Interviewer: The target is a bacterial pentapeptide repeat-containing protein.

Target sequence: MDQADFLDDPIFHHLRNNNVEKFSQEMMRRGKVVLEGANFRGVDFQAFPLDTLFLKACYLRDANLRGCDIRHWDLEGSSIHHARIGGTYFPDDVEPDELMMSHTLGTRIRARLNHRVVVGATRKKPAEGA

Starting minibinder: NKLARKLRREHRKLVKVAEKTSERIHGQIDNGGSWTAAEQEGVTEANDELVALLFAFKRNADDLKLQIEIIAEAKKAKKEIKKLLKAAD

The predicted pose of the binder on its target:
């Protein structure tokens, strides 16, 4: 039976099980780890060394990101609904309003959005690199 | 001023729609609900658009003509959400 937290990567499991020691050991062996589309609902990232962990398009509802430096993450498509974000360092390519929309209303973050169409038209795709 | 208050009331109602829809979407993710991946993507995309319009409304408090247009587009997004939810449920 598949569950929402079903990745085979040991790093994913160490994060969900709050196992900082096994996480650190595995990261030392692998160096850089990228996880995409993973369900991290309610996961406590605060105690983990995150500098070589890269998340992409992940579900972070209720996660604890307090004081975390995630400037190197790719938040495009991620949701941080109800996450604890006091003191969190977010990537520079995400506008504050996108963070607040995702935090308060659960939207997927749209990184690199340079212009938002506000005159009754559907939004255009975000421009990269502003 | 009277128009502005009406628009703010409409905005508040639409925010509640976005909140409820977001809880539906996250319920599917959290509890392994019955929506297909395509249904979940469709509802999520429509609600993302609604929320973006609701924030654009707030950003443009001094432009009532634009706010009228934003509310009209947000109501279209609400209607699309209702249609998608009915089909998925």
């Amino acid at each position: 039976m598949d569950q929402a937290d079903f990745l085979d990567d040991p790093i994913f499991h160490h994060l969900r099980n709050n196992n900082v020691e096994k996480f650190s050991q595995e990261m030392m062996r692998r160096g850089k780890v990228v996880l995409e589309g993973a369900n991290f609902r309610g996961v406590d990232f605060q105690a983990f060394p995150l500098d070589t962990l890269f998340l992409k398009a992940c579900y972070l509802r209720d996660a604890n990101l307090r004081g975390c430096d995630i400037r190197h993450w790719d938040l495009e498509g991620s949701s941080i609904h109800h996450a604890r974000i006091g003191g969190t360092y977010f990537p520079d390519d995400v506008e504050p309003d996108e963070l607040m929309m995702s935090h308060t209303l659960g939207t997927r973050i749209r990184a690199r959005l340079n212009h938002r169409v506000v005159v009754g038209a559907t939004r255009k795709k975000p421009a990269e690199g502003a | 001023n009277k128009l502005a208050r009406k628009l703010r009331r409409e905005h508040r109602k639409l925010v509640k729609v976005a909140e409820k829809t977001s809880e539906r979407i996250h319920g599917q993710i959290d509890n392994g609900g019955s929506w297909t991946a395509a249904e979940q993507e469709g509802v999520t995309e429509a609600n993302d658009e609604l929320v973006a319009l609701l924030f654009a409304f707030k950003r443009n408090a001094d432009d009532l003509k634009l706010q009228i247009e934003i509310i009209a587009e947000a109501k279209k997004a609400k209607k699309e959400i209702k249609k998608l939810l009915k089909a998925a449920d």

Designer: Every structure and outcome here is a computed prediction, with no binding measured.

Interviewer: Predict the consequence of H26D for target engagement.

Designer: Probably stronger engagement, so it becomes the best design so far. On the binder's first helix, H26 lies against target Y59, R61 and H81 and hydrogen-bonds to the G106 backbone. Aspartate gives up that bond but forms a salt bridge with R61 and hydrogen bonds with Y59 and H81. A small acid seems well suited to this basic, polar patch.

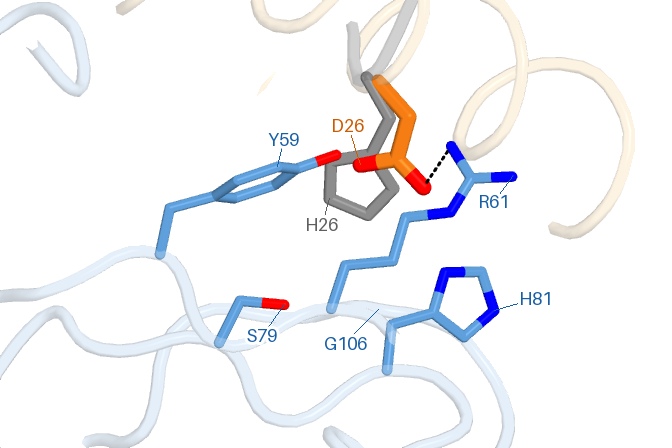
H26D near target Y59, R61, H81 and G106, with the old side chain gray, the new one orange and target residues blue. Throughout, dashed lines are the polar contacts of just the one model drawn; the text follows the consensus of the predictions, so the two can differ.

Interviewer: Can I order A52L without worrying about losing binding?

Designer: Yes, predicted binding holds about steady, though we don't adopt it. On the second helix, leucine rests against target M101 and R110, which alanine only grazes. Meanwhile binder D48 loses its hydrogen bond to the target R108 backbone, perhaps cancelling the gain.

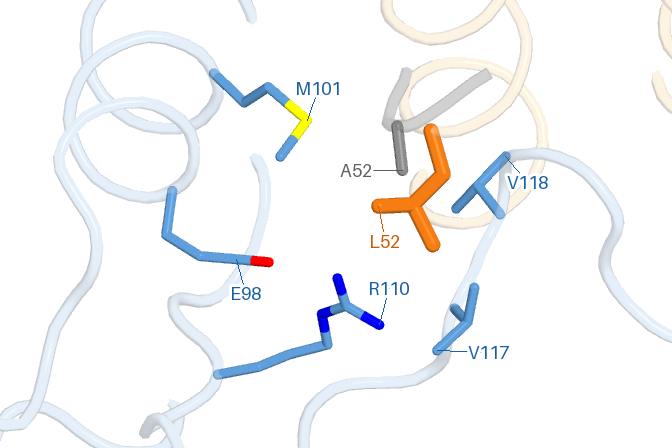
A52L with target E98, M101 and R110.

Interviewer: Would you keep the mutant with E19D and A52G or drop it?

Designer: Drop it; predicted binding suffers. Position 19, on the first helix, still touches target L105, while glycine at 52 loses a faint contact with target R110. Glycine can destabilize a helix, but I can't separate the two mutations.

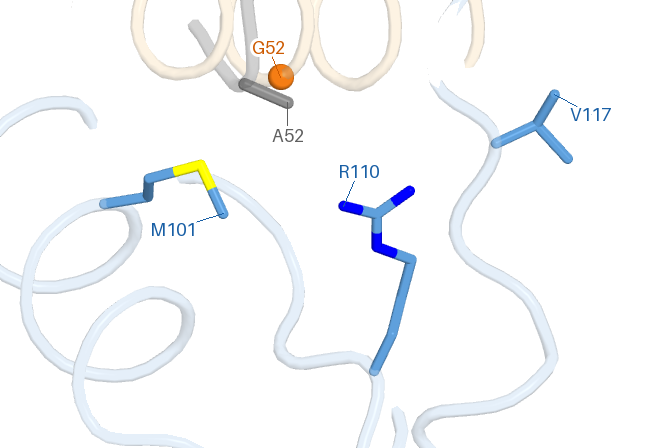
A52G with target M101, R110 and V117.

Interviewer: Sort E41L into one of three bins: stronger binder, weaker binder, or no change.

Designer: Weaker binder, by prediction. E41, on the second helix, forms a salt bridge with target R108 but sits near the like-charged target D2. Leucine hardly reaches either. The lost attraction apparently outweighs any relief from repulsion.

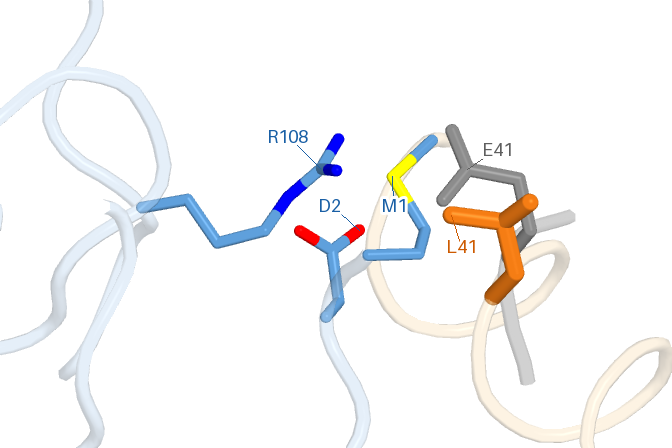
E41L with target D2 and R108.

Interviewer: What does I70E do to target engagement?

Designer: Probably weakens it greatly. I70, on the third helix, only brushes target V119, and the mutant has no reliable modelled placement on the target. So slight a contact doesn't explain that; the new charge may disturb the binder's own helical packing.

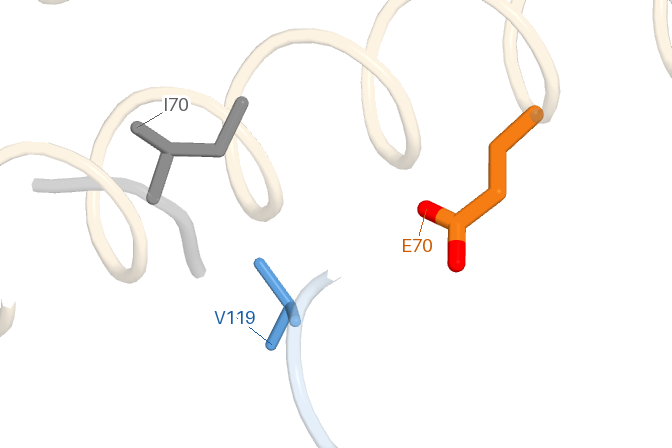
I70E overlaid on the earlier design's pose, beside target V119.

Interviewer: Can I order E41D with E45Y without losing binding?

Designer: No, binding likely drops. The shorter acid keeps the salt bridge to target R108 and now touches target D2, whose charge it shares. One helical turn along, tyrosine only skims R108, as the glutamate does. Crowding against D2 could hurt, but either mutation might be responsible.

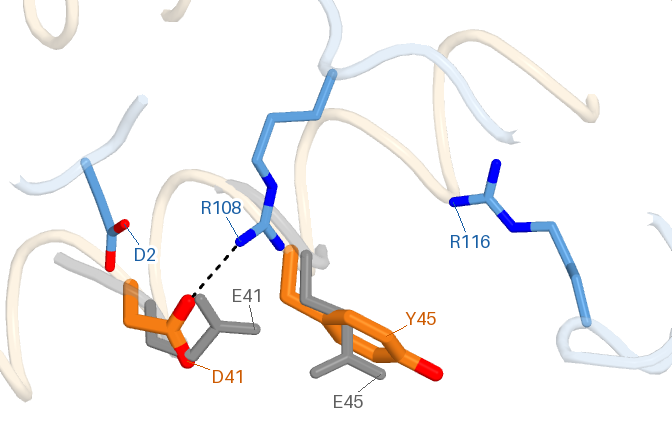
E41D and E45Y with target D2, R108 and R116.

Interviewer: Keep or drop D26Y with D30F?

Designer: Drop it; predicted binding suffers badly. Both aspartates pair with target R61 and hydrogen-bond to target Y59, and D30 also pairs with target R41. With aromatic rings there, no convincing complex emerges. Losing both charges while adding bulk is a plausible cause, though I can't apportion it.

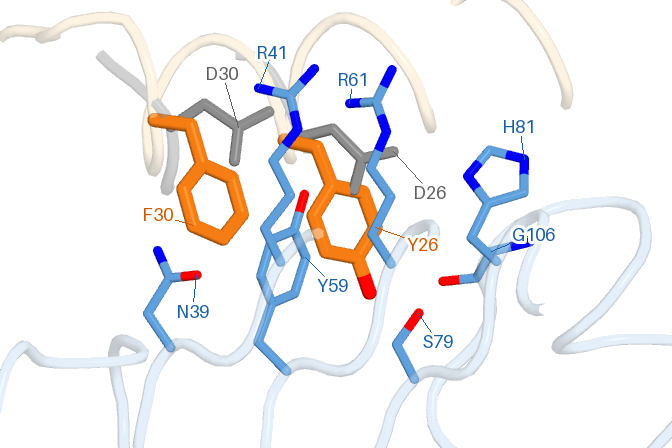
D26Y and D30F overlaid on the earlier design's pose, near target R41, Y59, R61 and H81.

Interviewer: Which bin for E23S: stronger, weaker or no change?

Designer: Essentially no predicted change, so E23 stays. This first-helix glutamate forms a salt bridge with target R61, whereas serine makes no lasting contact. The bridge seems dispensable, perhaps because binder D26 and D30 already engage that arginine.

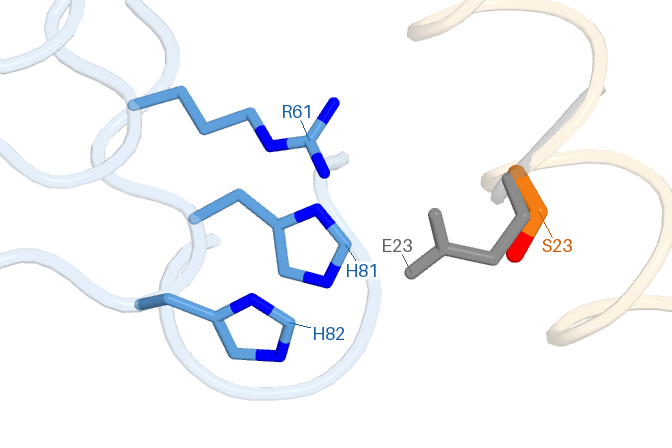
E23S with target R61, H81 and H82.

Interviewer: Predict the consequence of E23V with E69D.

Designer: Probably far weaker engagement, with no dependable binding arrangement. Valine can't pair with target R61, but serine's loss of that bridge is tolerated, and E69 on the third helix scarcely meets target V119. The contacts don't explain this. Both replacements favor helices less than glutamate does, which might contribute.

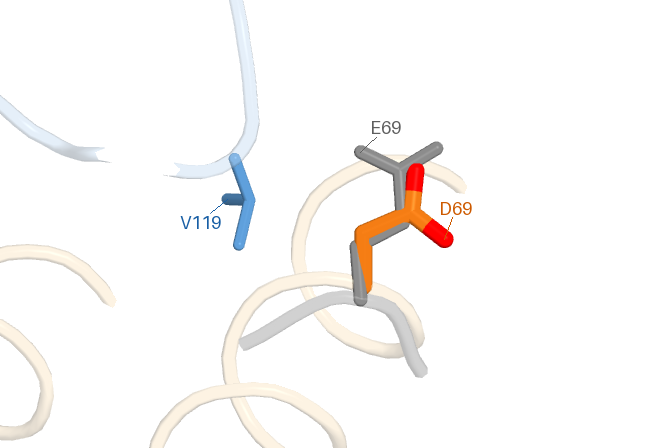
E69D beside target V119.

Interviewer: Is L53Y with F55Y safe to order?

Designer: No, binding likely falls sharply, and the model can't place the mutant with confidence. Both sit on the second helix, where L53 has no persistent target contact and F55 lies against target M100 and M101. A hydroxyl may suit that greasy surface poorly, or the ring at 53 may disrupt the binder.

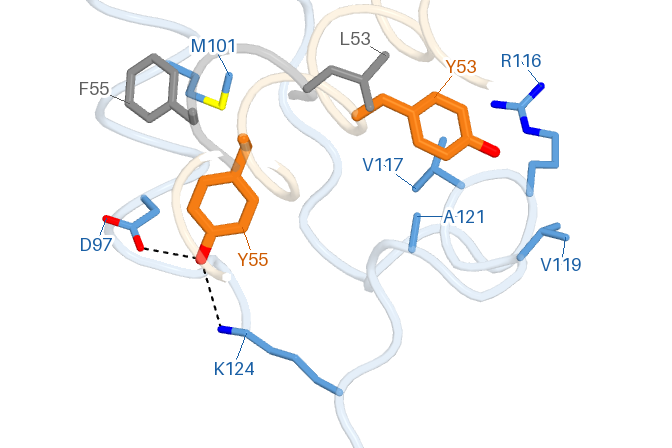
L53Y and F55Y near target D97, M101, V117 and V119.

Interviewer: Would you keep N47H with A52D?

Designer: Keep it; predicted binding improves, making this the best design so far. On the second helix, histidine hydrogen-bonds to the target L105 backbone, where asparagine has no stable contact. D52 forms salt bridges with target R110 and R123, despite the acidic target E98 nearby. The binder repositions: its A18 meets L105 and its D48 meets R123, while its S22 loses a hydrogen bond to L105. The credit belongs to the pair.

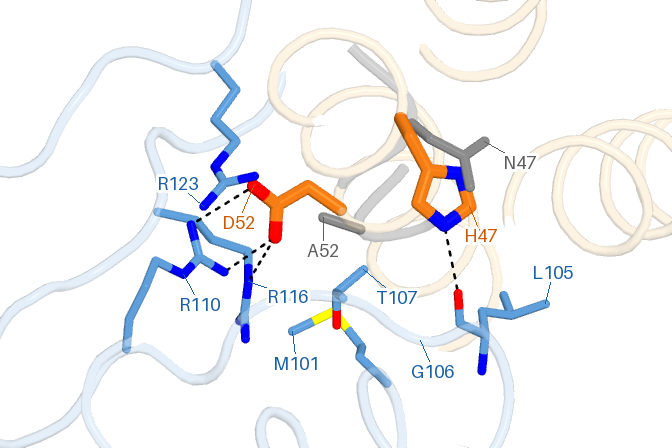
N47H and A52D with target L105, R110 and R123.

Interviewer: Into which bin does F55L go?

Designer: Much weaker binder, as modelled. Leucine touches target D97 and M101 but misses M100, which phenylalanine reaches. Binder D48 also loses some contact with target R123, and binder L66 leaves target V119. Being hydrophobic seems insufficient here; the ring's breadth may matter.

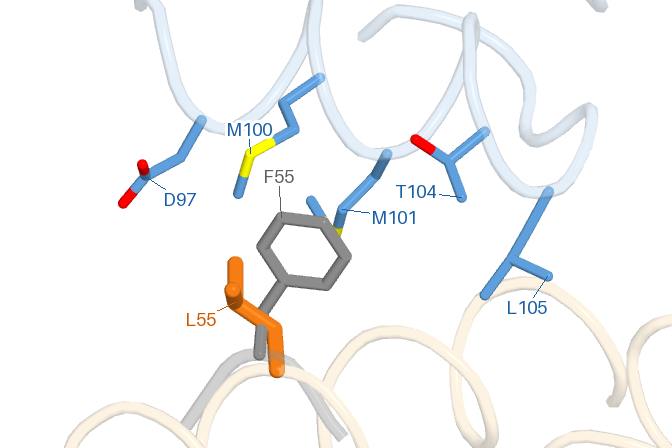
F55L with target D97, M100 and M101.

Interviewer: What is the consequence of D48E for engagement?

Designer: Probably stronger engagement, so this is now the best design so far. On the second helix, aspartate touches target T107 and pairs with target R108 and R123. Glutamate lets go of R123 but lies along R108, keeping that salt bridge and adding a hydrogen bond to its backbone. The extra reach appears to fit this loop better, although binder D26 loses its hydrogen bond to target Y59.

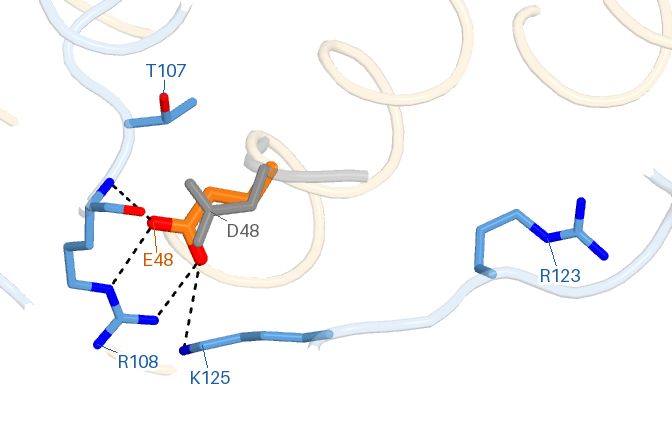
D48E with target T107, R108 and R123.

Interviewer: Can I order A18Y without worrying?

Designer: No, binding likely drops steeply. A18, on the first helix, nestles against target L105, and with tyrosine the docking becomes uncertain. I infer that there is too little room for a large ring.

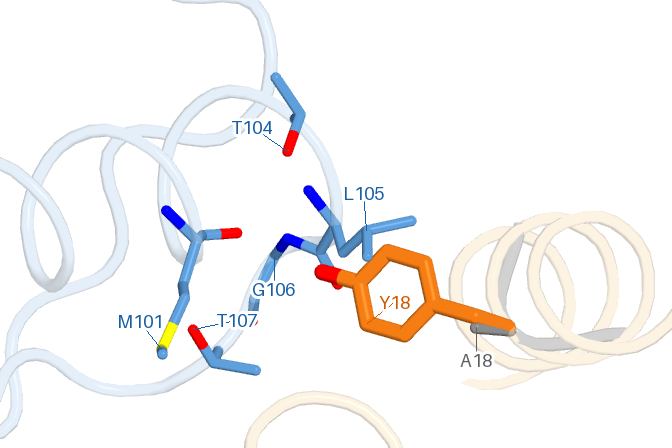
A18Y overlaid on the earlier design's pose, near target M101, T104 and L105.

Interviewer: Keep or drop F55I?

Designer: Drop it; predicted binding suffers heavily. Phenylalanine spans target D97, M100 and M101, while isoleucine reaches only M101. The binder shifts, regaining D26's hydrogen bond to target Y59 but separating A18 from target L105 and E23 from target H82. As with leucine, a smaller aliphatic group seems unable to cover this patch.

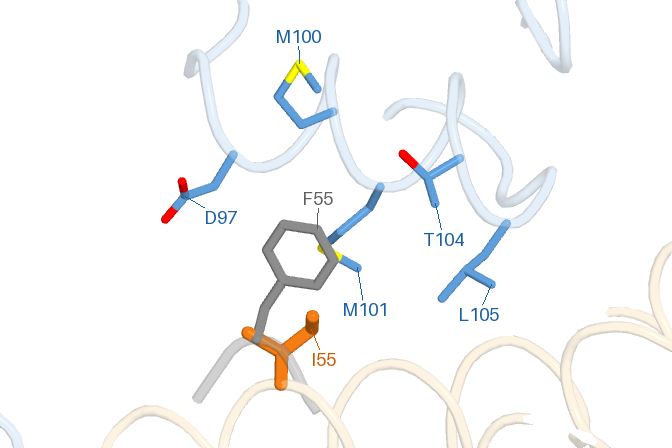
F55I with target D97, M100 and M101.

Interviewer: Sort D30L for me.

Designer: A weaker binder is predicted. Leucine still leans on target R41 and Y59, but forfeits the salt bridges to R41 and R61 and the hydrogen bond to Y59. The binder moves, loosening first-helix contacts at S22, E23 and D26. This site evidently rewards charge and hydrogen bonding beyond simple contact.

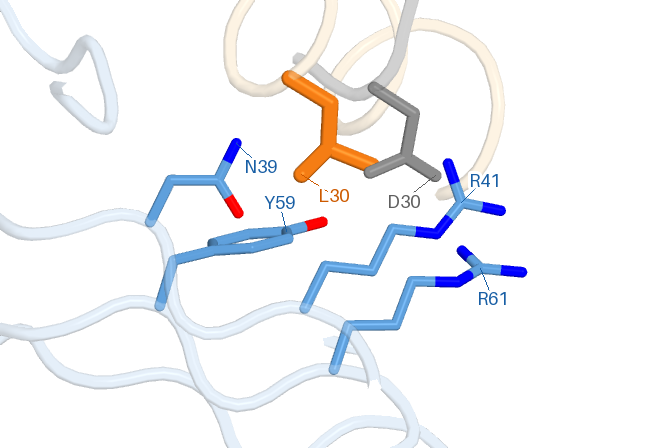
D30L with target R41, Y59 and R61.

Interviewer: Predict how E48W affects engagement.

Designer: Probably much weaker engagement. Tryptophan touches target T107 and R110 but abandons glutamate's salt bridge and hydrogen bond with target R108. The complex rearranges, and binder E41 loses its own bridge to R108. A bulky neutral ring seems a poor substitute for an acid beside this arginine.

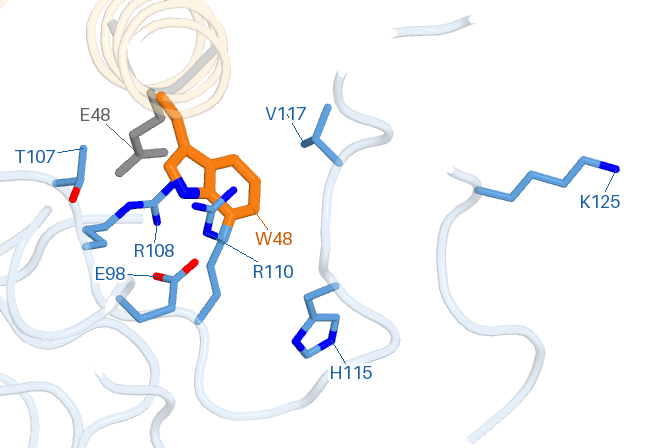
E48W with target T107, R108 and R110.

Interviewer: Can I order E49P without losing binding?

Designer: No, binding likely drops. E49 only grazes target R123, and proline has no consistent target contact. Nearby, binder H47 loses its hydrogen bond to target L105 and binder E48 leaves target T107. Proline lacks a backbone NH, so it probably distorts the second helix where those residues sit.

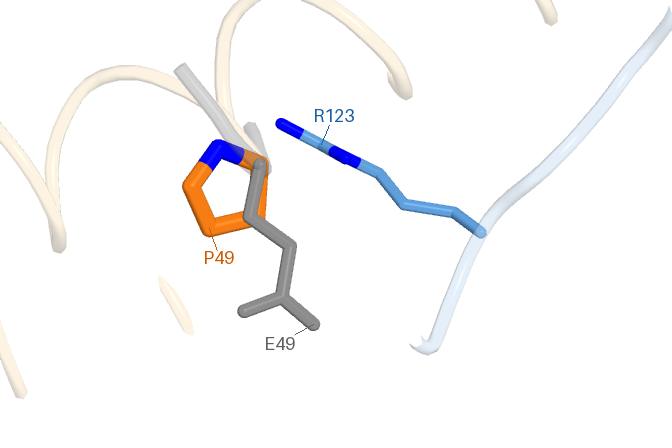
E49P beside target R123.

Interviewer: Which design comes out best overall?

Designer: The one carrying H26D, N47H, D48E and A52D. It is predicted to bind far better than the starting design, with a confidently modelled interface.

Final sequence: NKLARKLRREHRKLVKVAEKTSERIDGQIDNGGSWTAAEQEGVTEAHEELVDLLFAFKRNADDLKLQIEIIAEAKKAKKEIKKLLKAAD

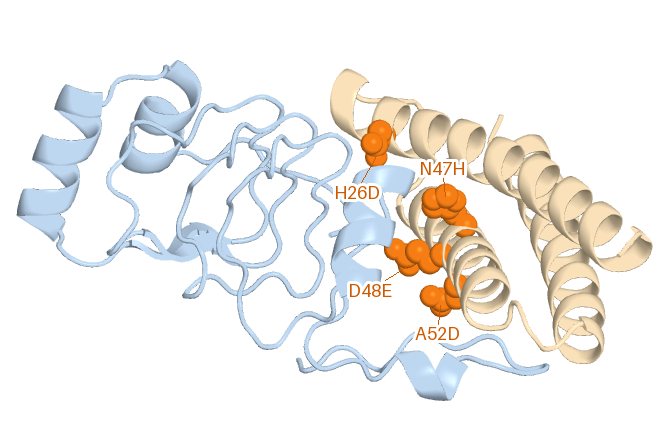
The final complex, with the target pale blue, the binder pale orange and side chains that differ from the start as orange spheres.

Interviewer: What does this target want from a binder?

Designer: The predictions favor acids facing its arginines. Binder D26 and D30 serve the patch around target R41, Y59 and R61, while glutamates at 41 and 48 hold target R108. Binder D52 pairs with target R110 and H47 bonds to the target L105 backbone, though those two are supported only together. The salt bridge from binder E23 appears optional.

For the hydrophobic surface, they favor phenylalanine at binder 55, across target M100 and M101, and a small residue at 18, against target L105. Binder V51 also sits on that surface, but no mutant tests it.

They argue against trading the key acids for hydrophobic groups, shrinking F55, adding bulk at 18, putting a charge at binder 70, or placing proline in the middle of the second helix.